# Editing a minibinder against a DUF4034 protein

The starting design was an 84-residue minibinder for which modelling found no dependable placement on its target, a DUF4034 domain-containing protein from Pseudomonadota. Every structure and binding effect described here was computed rather than measured.

Target sequence: MSYSTVIKVWPGEKSEEDEELRNGWGSGPVIWNDMAMKYLGLPAHQYMMKIDSLWPLANRLDIPYHHRAVLAMTYDRMYVKREHYALAADCIRKYLTDFPADDRYVNHWPRIAEIFESSPECPAIGLWLTSVCENPFLGEWDEETEDYKQPDWSRYWSLFDDLDASESGAA

Starting binder: MTLQDFKQALKLALDKTKAEPHDVLHIIEYIKALTDMALEQGVIQSFIDMDKLNEYMDDVANYDITETQIRLLKFLIKEIEEHQ

Here is the predicted structure of the unmutated complex.
């Protein structure tokens, strides 16, 4: 069974696994499917056909900010700072208005929005989207300490500080 | 998701695995997410060999290579076609 994990992040210090969201479709793939259908003209469940064209959609300023923000939340090494939790939830809620969750299919984004709305005390939240890859918020295994090293936090990005906010062309 | 939708997505994944073997993680995630959705919606349980499916899914998770992906995809596609 695939799953995604919500990660509590202390940037520069540590990370802790929090909630598991069972069935991996409901985290990344549901968003990738929505965005591929809407912006790449693909049939349902076919986003793999143009996956390399999918990732740049977050940088297309003619696409609504909240669509780009939710897509960017599915990217590796992303986190949302506590000061942005309300904005993240608002983007997710607006996204779900445009792409309504279908209760025949798993969709974790209502729960992810609830997590942000609960205003958890950790300084940031990230996502480990797929159990296929290693947890992106851990560094390499250290044989001497029998523990994970810290990742290179300089390669991590604060979504709402870094995502280009302007729809009217300010870069 | 219909059985035909699932089959078409599996064939797409097989084509992508053969054409772009270096993009392994996104292809594996696609396969696993689709298969989990098919299982959750009851699309395949009545005819698939669940012991074999679990073995192939474990192989993909543990070995993350093109051959394990192709084996899983061919297994699923064959099971669907024999059912139809």
């Amino acid at each position: 069974m695939s799953y995604s994990t919500v990660i509590k992040v202390w940037p520069g210090e540590k990370s802790e696994e929090d909630e598991e969201l069972r069935n991996g479709w409901g985290s990344g793939p549901v968003i990738w499917n929505d965005m591929a259908m809407k912006y790449l003209g693909l049939p349902a469940h076919q986003y793999m056909m143009k996956i390399d064209s999918l990732w740049p959609l977050a940088n297309r300023l003619d696409i609504p900010y909240h669509h780009r923000a939710v897509l960017a939340m599915t990217y590796d090494r992303m986190y949302v700072k506590r000061e942005h939790y309300a904005l993240a939830a608002d983007c997710i809620r607006k996204y779900l208005t445009d792409f309504p969750a279908d209760d025949r299919y798993v969709n974790h984004w209502p729960r992810i929005a609830e997590i942000f709305e609960s205003s958890p005390e950790c300084p940031a939240i990230g996502l480990w989207l797929t159990s296929v890859c290693e947890n992106p918020f851990l560094g390499e295994w250290d044989e001497e300490t029998e523990d994970y090293k810290q990742p290179d936090w300089s390669r991590y990005w604060s979504l709402f500080d870094d995502l280009d906010a302007s729809e009217s062309g300010a870069a | 998701m219909t059985l035909q939708d699932f089959k078409q997505a599996l064939k797409l994944a097989l084509d992508k695995t053969k054409a772009e073997p270096h993009d392994v993680l996104h292809i594996i995630e696609y396969i696993k997410a689709l298969t989990d959705m098919a299982l959750e919606q009851g699309v395949i349980q009545s005819f698939i060999d669940m012991d074999k499916l679990n073995e192939y899914m474990d192989d993909v998770a543990n070995y993350d290579i093109t051959e394990t992906q192709i084996r899983l995809l061919k297994f699923l596609i064959k099971e669907i076609e024999e059912h139809q």

Each step edited the template, meaning the best design up to that point. Edits always refer to binder positions.

## Step 1: A9Q

Binder Ala9, in helix 1, had no assignable contacts because the template's placement was uncertain. Given A9Q, the binder was predicted to bind worse. The variant was also unsettled, so no contact explained the cost of the longer, polar side chain. Ala9 stayed.

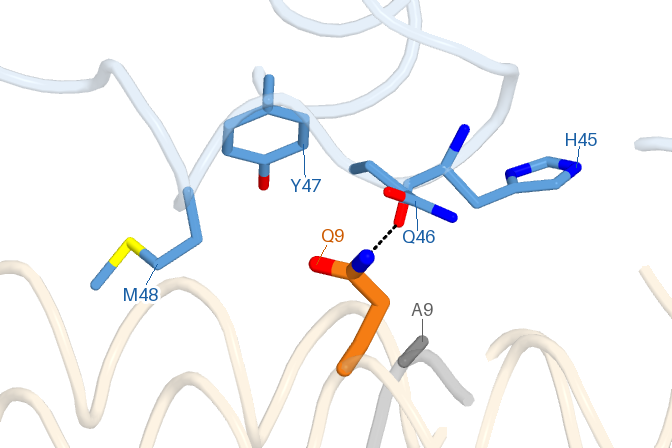
A9Q is shown with the old side chain in gray, the new one in orange, and target His45, Gln46, Tyr47 and Met48 in blue. These views use one predicted model apiece and draw its polar contacts as dashes; a bond that most other predictions lack is treated as absent in the text.

## Step 2: I27L

Binder Ile27, in helix 2, likewise had no known partners. Placed in the template, I27L seemed unfavorable to predicted binding. Leucine only moves a branch along the side chain, and without a reliable pose the reason remained open. The edit was dropped.

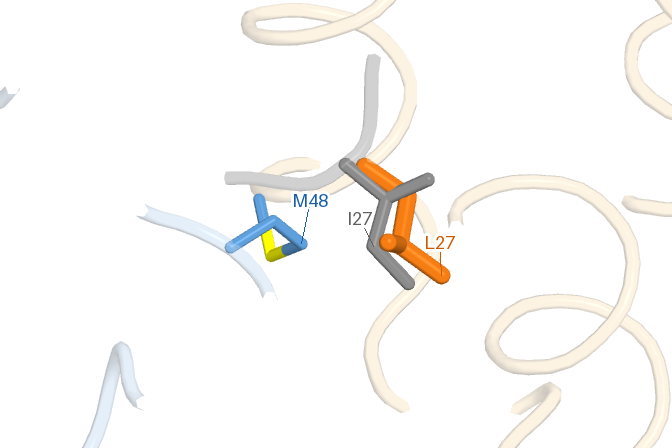
I27L is shown with target Met48.

## Step 3: Y30F

This edit removed the hydroxyl from binder Tyr30, another helix 2 residue without established contacts. With Y30F swapped in, the computed binding ended up weaker. The hydroxyl may have been useful, but the still uncertain complex could not show how. Tyr30 stayed.

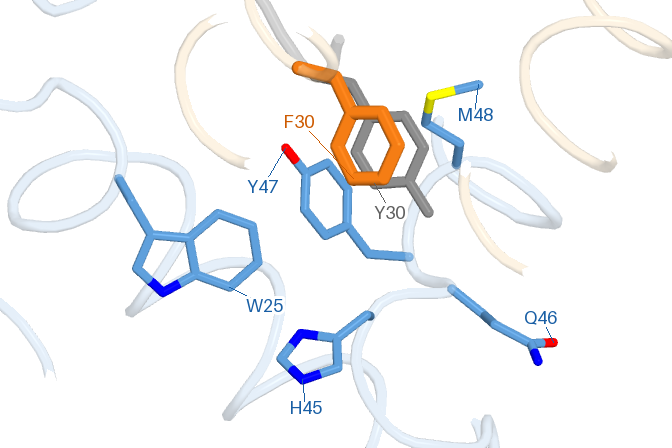
Y30F is shown with target Trp25, His45, Tyr47 and Met48.

## Step 4: H26Q/E40D

Binder His26 and Glu40 lay in helix 2, neither with a defined partner. For predicted binding, H26Q/E40D was greatly beneficial, and the variant became the template.

The binder now took up a definite position. Its Gln26 rested against target Ile51 and hydrogen-bonded to target Trp55. Its Asp40 hydrogen-bonded to target Asn23 and Trp25 while lying against the Trp25 ring. A flexible amide and a shorter carboxylate may have anchored two distant points of the helix, though neither edit could be credited alone.

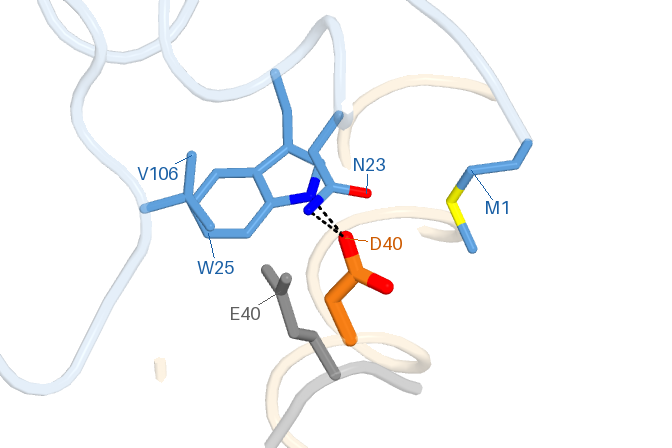
E40D is shown with target Met1, Asn23, Trp25 and Val106.

## Step 5: M1S

Binder Met1, in the loop at the start of the chain, leaned on target His45. The M1S variant was modelled to bind far less strongly than the template and was discarded. It no longer docked reliably, perhaps because serine could not reproduce methionine's long, pliable, nonpolar contact with the histidine ring.

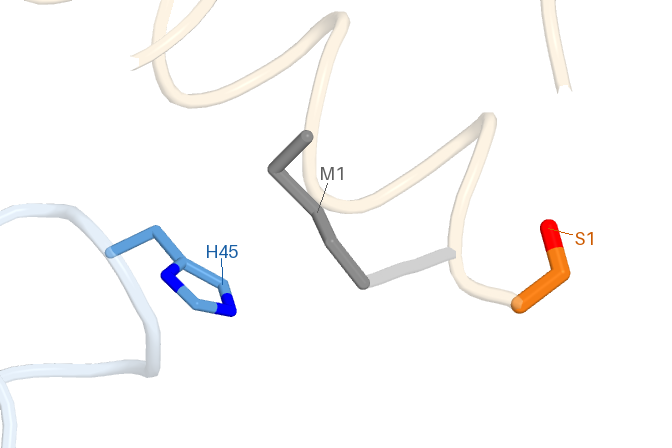
M1S is shown with target His45.

## Step 6: A33V/D40Y

In helix 2, binder Ala33 touched target Pro29, and binder Asp40 hydrogen-bonded to target Asn23 and Trp25. Given A33V/D40Y, the binder was expected to bind worse, so the template stood.

Val33 touched target Trp25 and Pro29, and Tyr40 lay against target Trp25 and Val106. A backbone hydrogen bond appeared between binder Asp5 and target Gln46, and binder Gln41 hydrogen-bonded to target Tyr105. These gains may not have repaid the loss of Asp40's hydrogen bonds, although valine could also have contributed to the decline.

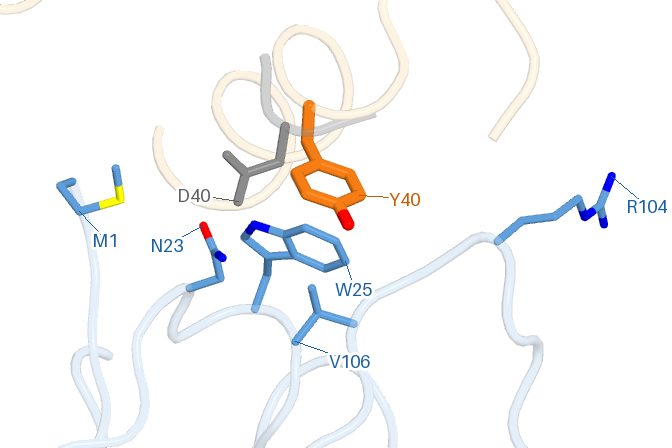
D40Y is shown with target Asn23, Trp25, Arg104 and Val106.

## Step 7: A33Y

Binder Ala33, whose methyl group met target Pro29, was next edited alone. In the template, A33Y seemed inconsequential for predicted binding and was not kept.

Tyr33 reached target Gly24, Trp25, Pro29 and Trp32 and hydrogen-bonded to the backbone of target Leu129. Meanwhile, binder Lys16 lost contact with target Met49, so gains and losses may have cancelled. The room for a large ring here hinted, without proof, that D40Y had been the costlier edit in step 6.

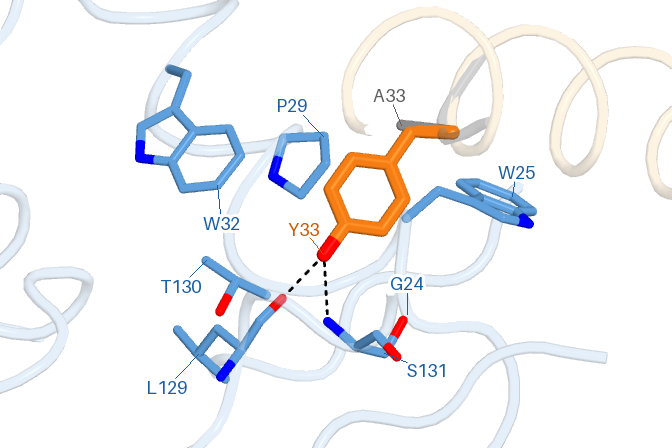
A33Y is shown with target Gly24, Trp25, Pro29, Trp32 and Leu129.

## Step 8: M1Y

This edit put an aromatic ring in place of binder Met1, the neighbor of target His45. Swapping in M1Y left a far weaker predicted binder with no dependable placement, and Met1 stayed. Since small serine and bulky tyrosine both fared badly, methionine's flexible, nonpolar shape probably mattered more than size alone.

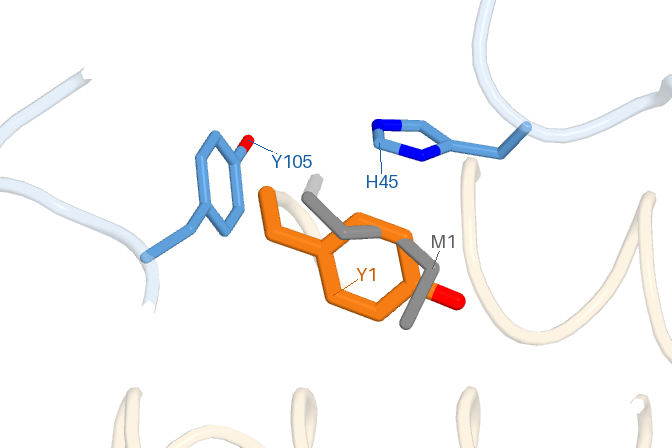
M1Y is shown with target His45 and Tyr105.

## Step 9: D36E

Binder Asp36, in helix 2, hydrogen-bonded to target Ser2. For computed binding, D36E was beneficial, and it entered the template. Glu36 kept the bond to Ser2, and binder Gln26 gained a contact with target Met48. The extra methylene may have let the carboxylate reach its partner while the helix sat more comfortably.

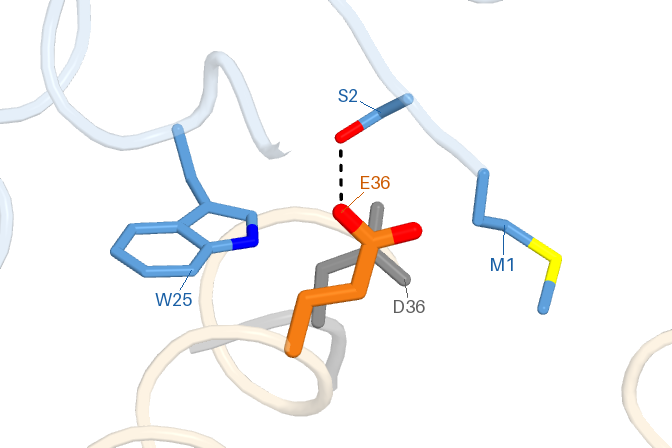
D36E is shown with target Met1, Ser2 and Trp25.

## Step 10: E36V

Valine then replaced binder Glu36, the hydrogen-bond partner of target Ser2. The E36V variant was predicted to bind far less strongly than the template, and its position became uncertain. Valine's short, branched side chain cannot hydrogen-bond and suits helices less well, either of which could explain the loss. Glu36 stayed.

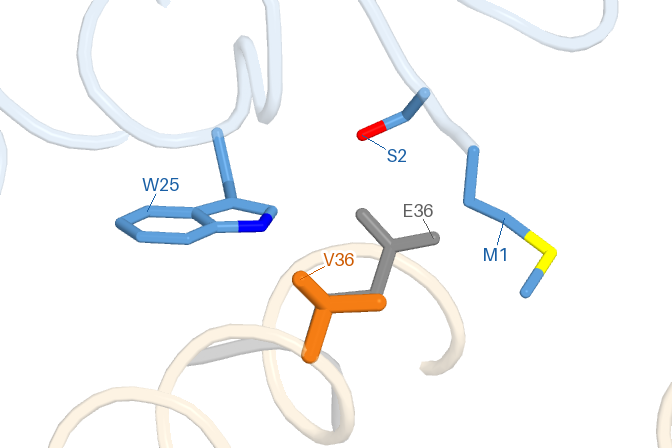
E36V is shown with target Met1, Ser2 and Trp25.

## Step 11: K16M/Y30L

Binder Lys16, in helix 1, lay along target Met48 and Met49. Binder Tyr30 pressed against target Tyr47 and Met48 and hydrogen-bonded to the backbone of target His45. Given K16M/Y30L, the binder was expected to bind far worse, and neither edit was kept.

No reliable complex emerged. Like phenylalanine in step 3, leucine lacks the hydroxyl needed for that hydrogen bond, suggesting a shared cause. The effect of K16M could not be separated out.

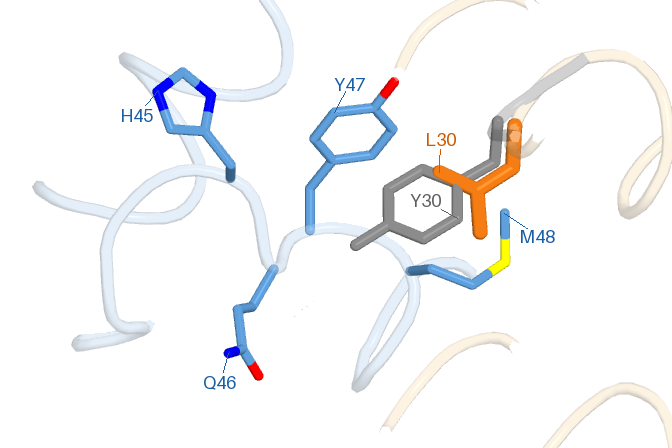
Y30L is shown with target His45, Gln46, Tyr47 and Met48.

## Step 12: L12A

Binder Leu12, in helix 1, contacted target Gln46, Met48 and Met49. Placed in the template, L12A appeared favorable to modelled binding and was carried forward.

Ala12 touched only target Met49. However, binder Tyr30 now reached that methionine too, and binder Gln41 met target Trp25, while binder Gln26 left target Ile51. Removing bulk probably let the helices settle into a better overall fit.

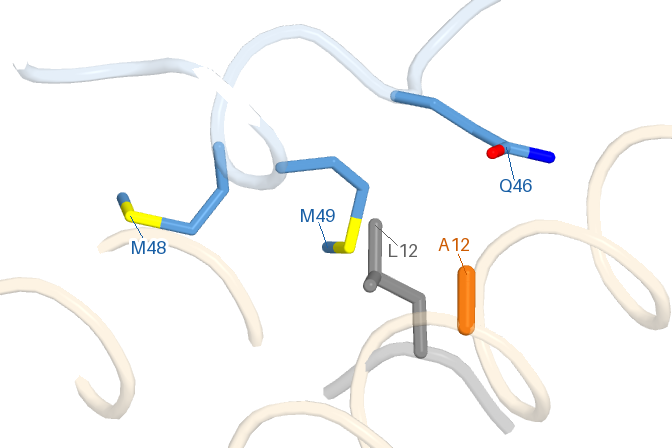
L12A is shown with target Gln46, Met48 and Met49.

## Step 13: M37F

Binder Met37, in helix 2, nestled against target Trp25 and His45. With M37F swapped in, predicted binding ended up far weaker, and the binder lost its defined placement. A rigid phenyl ring probably could not fit where methionine had bent around the target's rings. Met37 stayed.

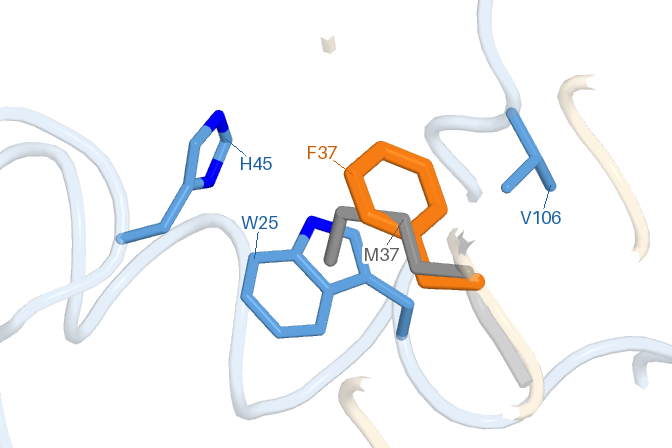
M37F is shown with target Trp25, His45 and Val106.

## Step 14: E29P/E36I

In helix 2, binder Glu29 touched target Cys133. Binder Glu36 by now hydrogen-bonded to both the side chain and backbone of target Ser2 and rested on target Trp25. For predicted binding, E29P/E36I was severely detrimental, and the template stood.

The variant found no settled position. Proline tends to disrupt helices, and isoleucine, like valine earlier, removes the carboxylate. Either edit or both could have been responsible.

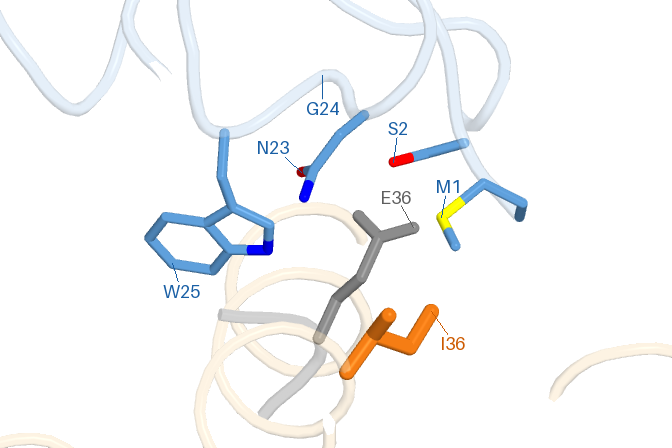
E36I is shown with target Met1, Ser2, Asn23 and Trp25.

## Step 15: D23M/K32L

Binder Asp23, in a loop, had no consistent target contact, while binder Lys32, in helix 2, only grazed target Val132. The D23M/K32L variant was computed to bind more strongly than the template and replaced it.

Leu32 sat against target Val132, Met23 brushed target Met48 and Ile51, and binder Glu36 gained contact with target Met1. Exchanging charges for nonpolar side chains plausibly suited these hydrophobic neighbors, but each edit's share was unknown.

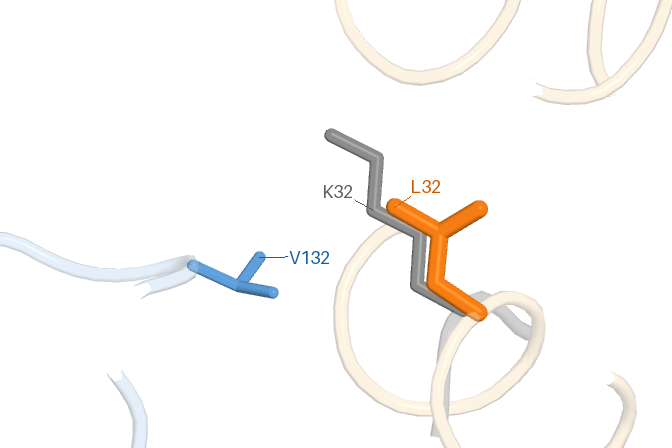
K32L is shown with target Val132.

## The resulting design and what the target wants

The best design overall carried L12A/D23M/H26Q/K32L/D36E/E40D. It was predicted to bind far better than the start, with a confidently modelled interface.

Final binder: MTLQDFKQALKAALDKTKAEPHMVLQIIEYILALTEMALDQGVIQSFIDMDKLNEYMDDVANYDITETQIRLLKFLIKEIEEHQ

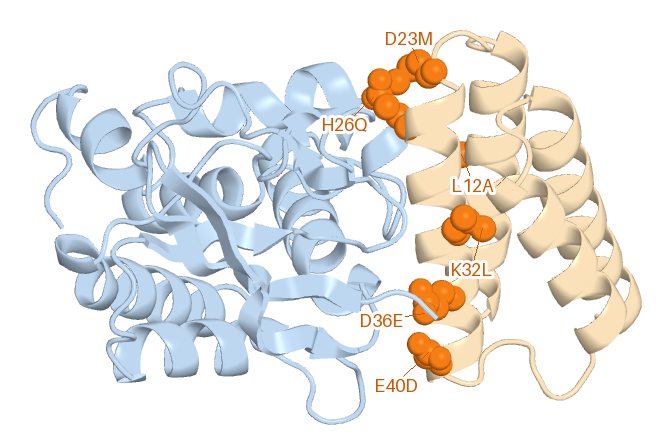
The final complex is shown with the target in pale blue, the binder in pale orange, and side chains that differ from the start as orange spheres.

The predictions favored an interface carried mainly by binder helix 2. Its polar anchors were glutamate at 36, reaching target Ser2, and aspartate at 40, meeting target Asn23 and Trp25. Tyrosine at 30 offered a hydroxyl to the target's His45 backbone and a ring to its Tyr47, Met48 and Met49. Flexible methionines suited binder positions 1 and 37 beside target His45, and a small alanine suited position 12 beside target Met49.

Glutamine at binder position 26 and nonpolar residues at 23 and 32 were favored only within paired edits, as was Asp40. Binder Lys16 and Glu29 also made contact, but neither was tested alone.

The predictions argued against serine or tyrosine at binder position 1, glutamine at 9, leucine at 27, losing the hydroxyl at 30, branched nonpolar residues at 36 and phenylalanine at 37. Proline at 29 and tyrosine at 40 were suspect too. Overall, they favored side chains whose length and flexibility matched the site, and extra contact alone did not ensure a gain.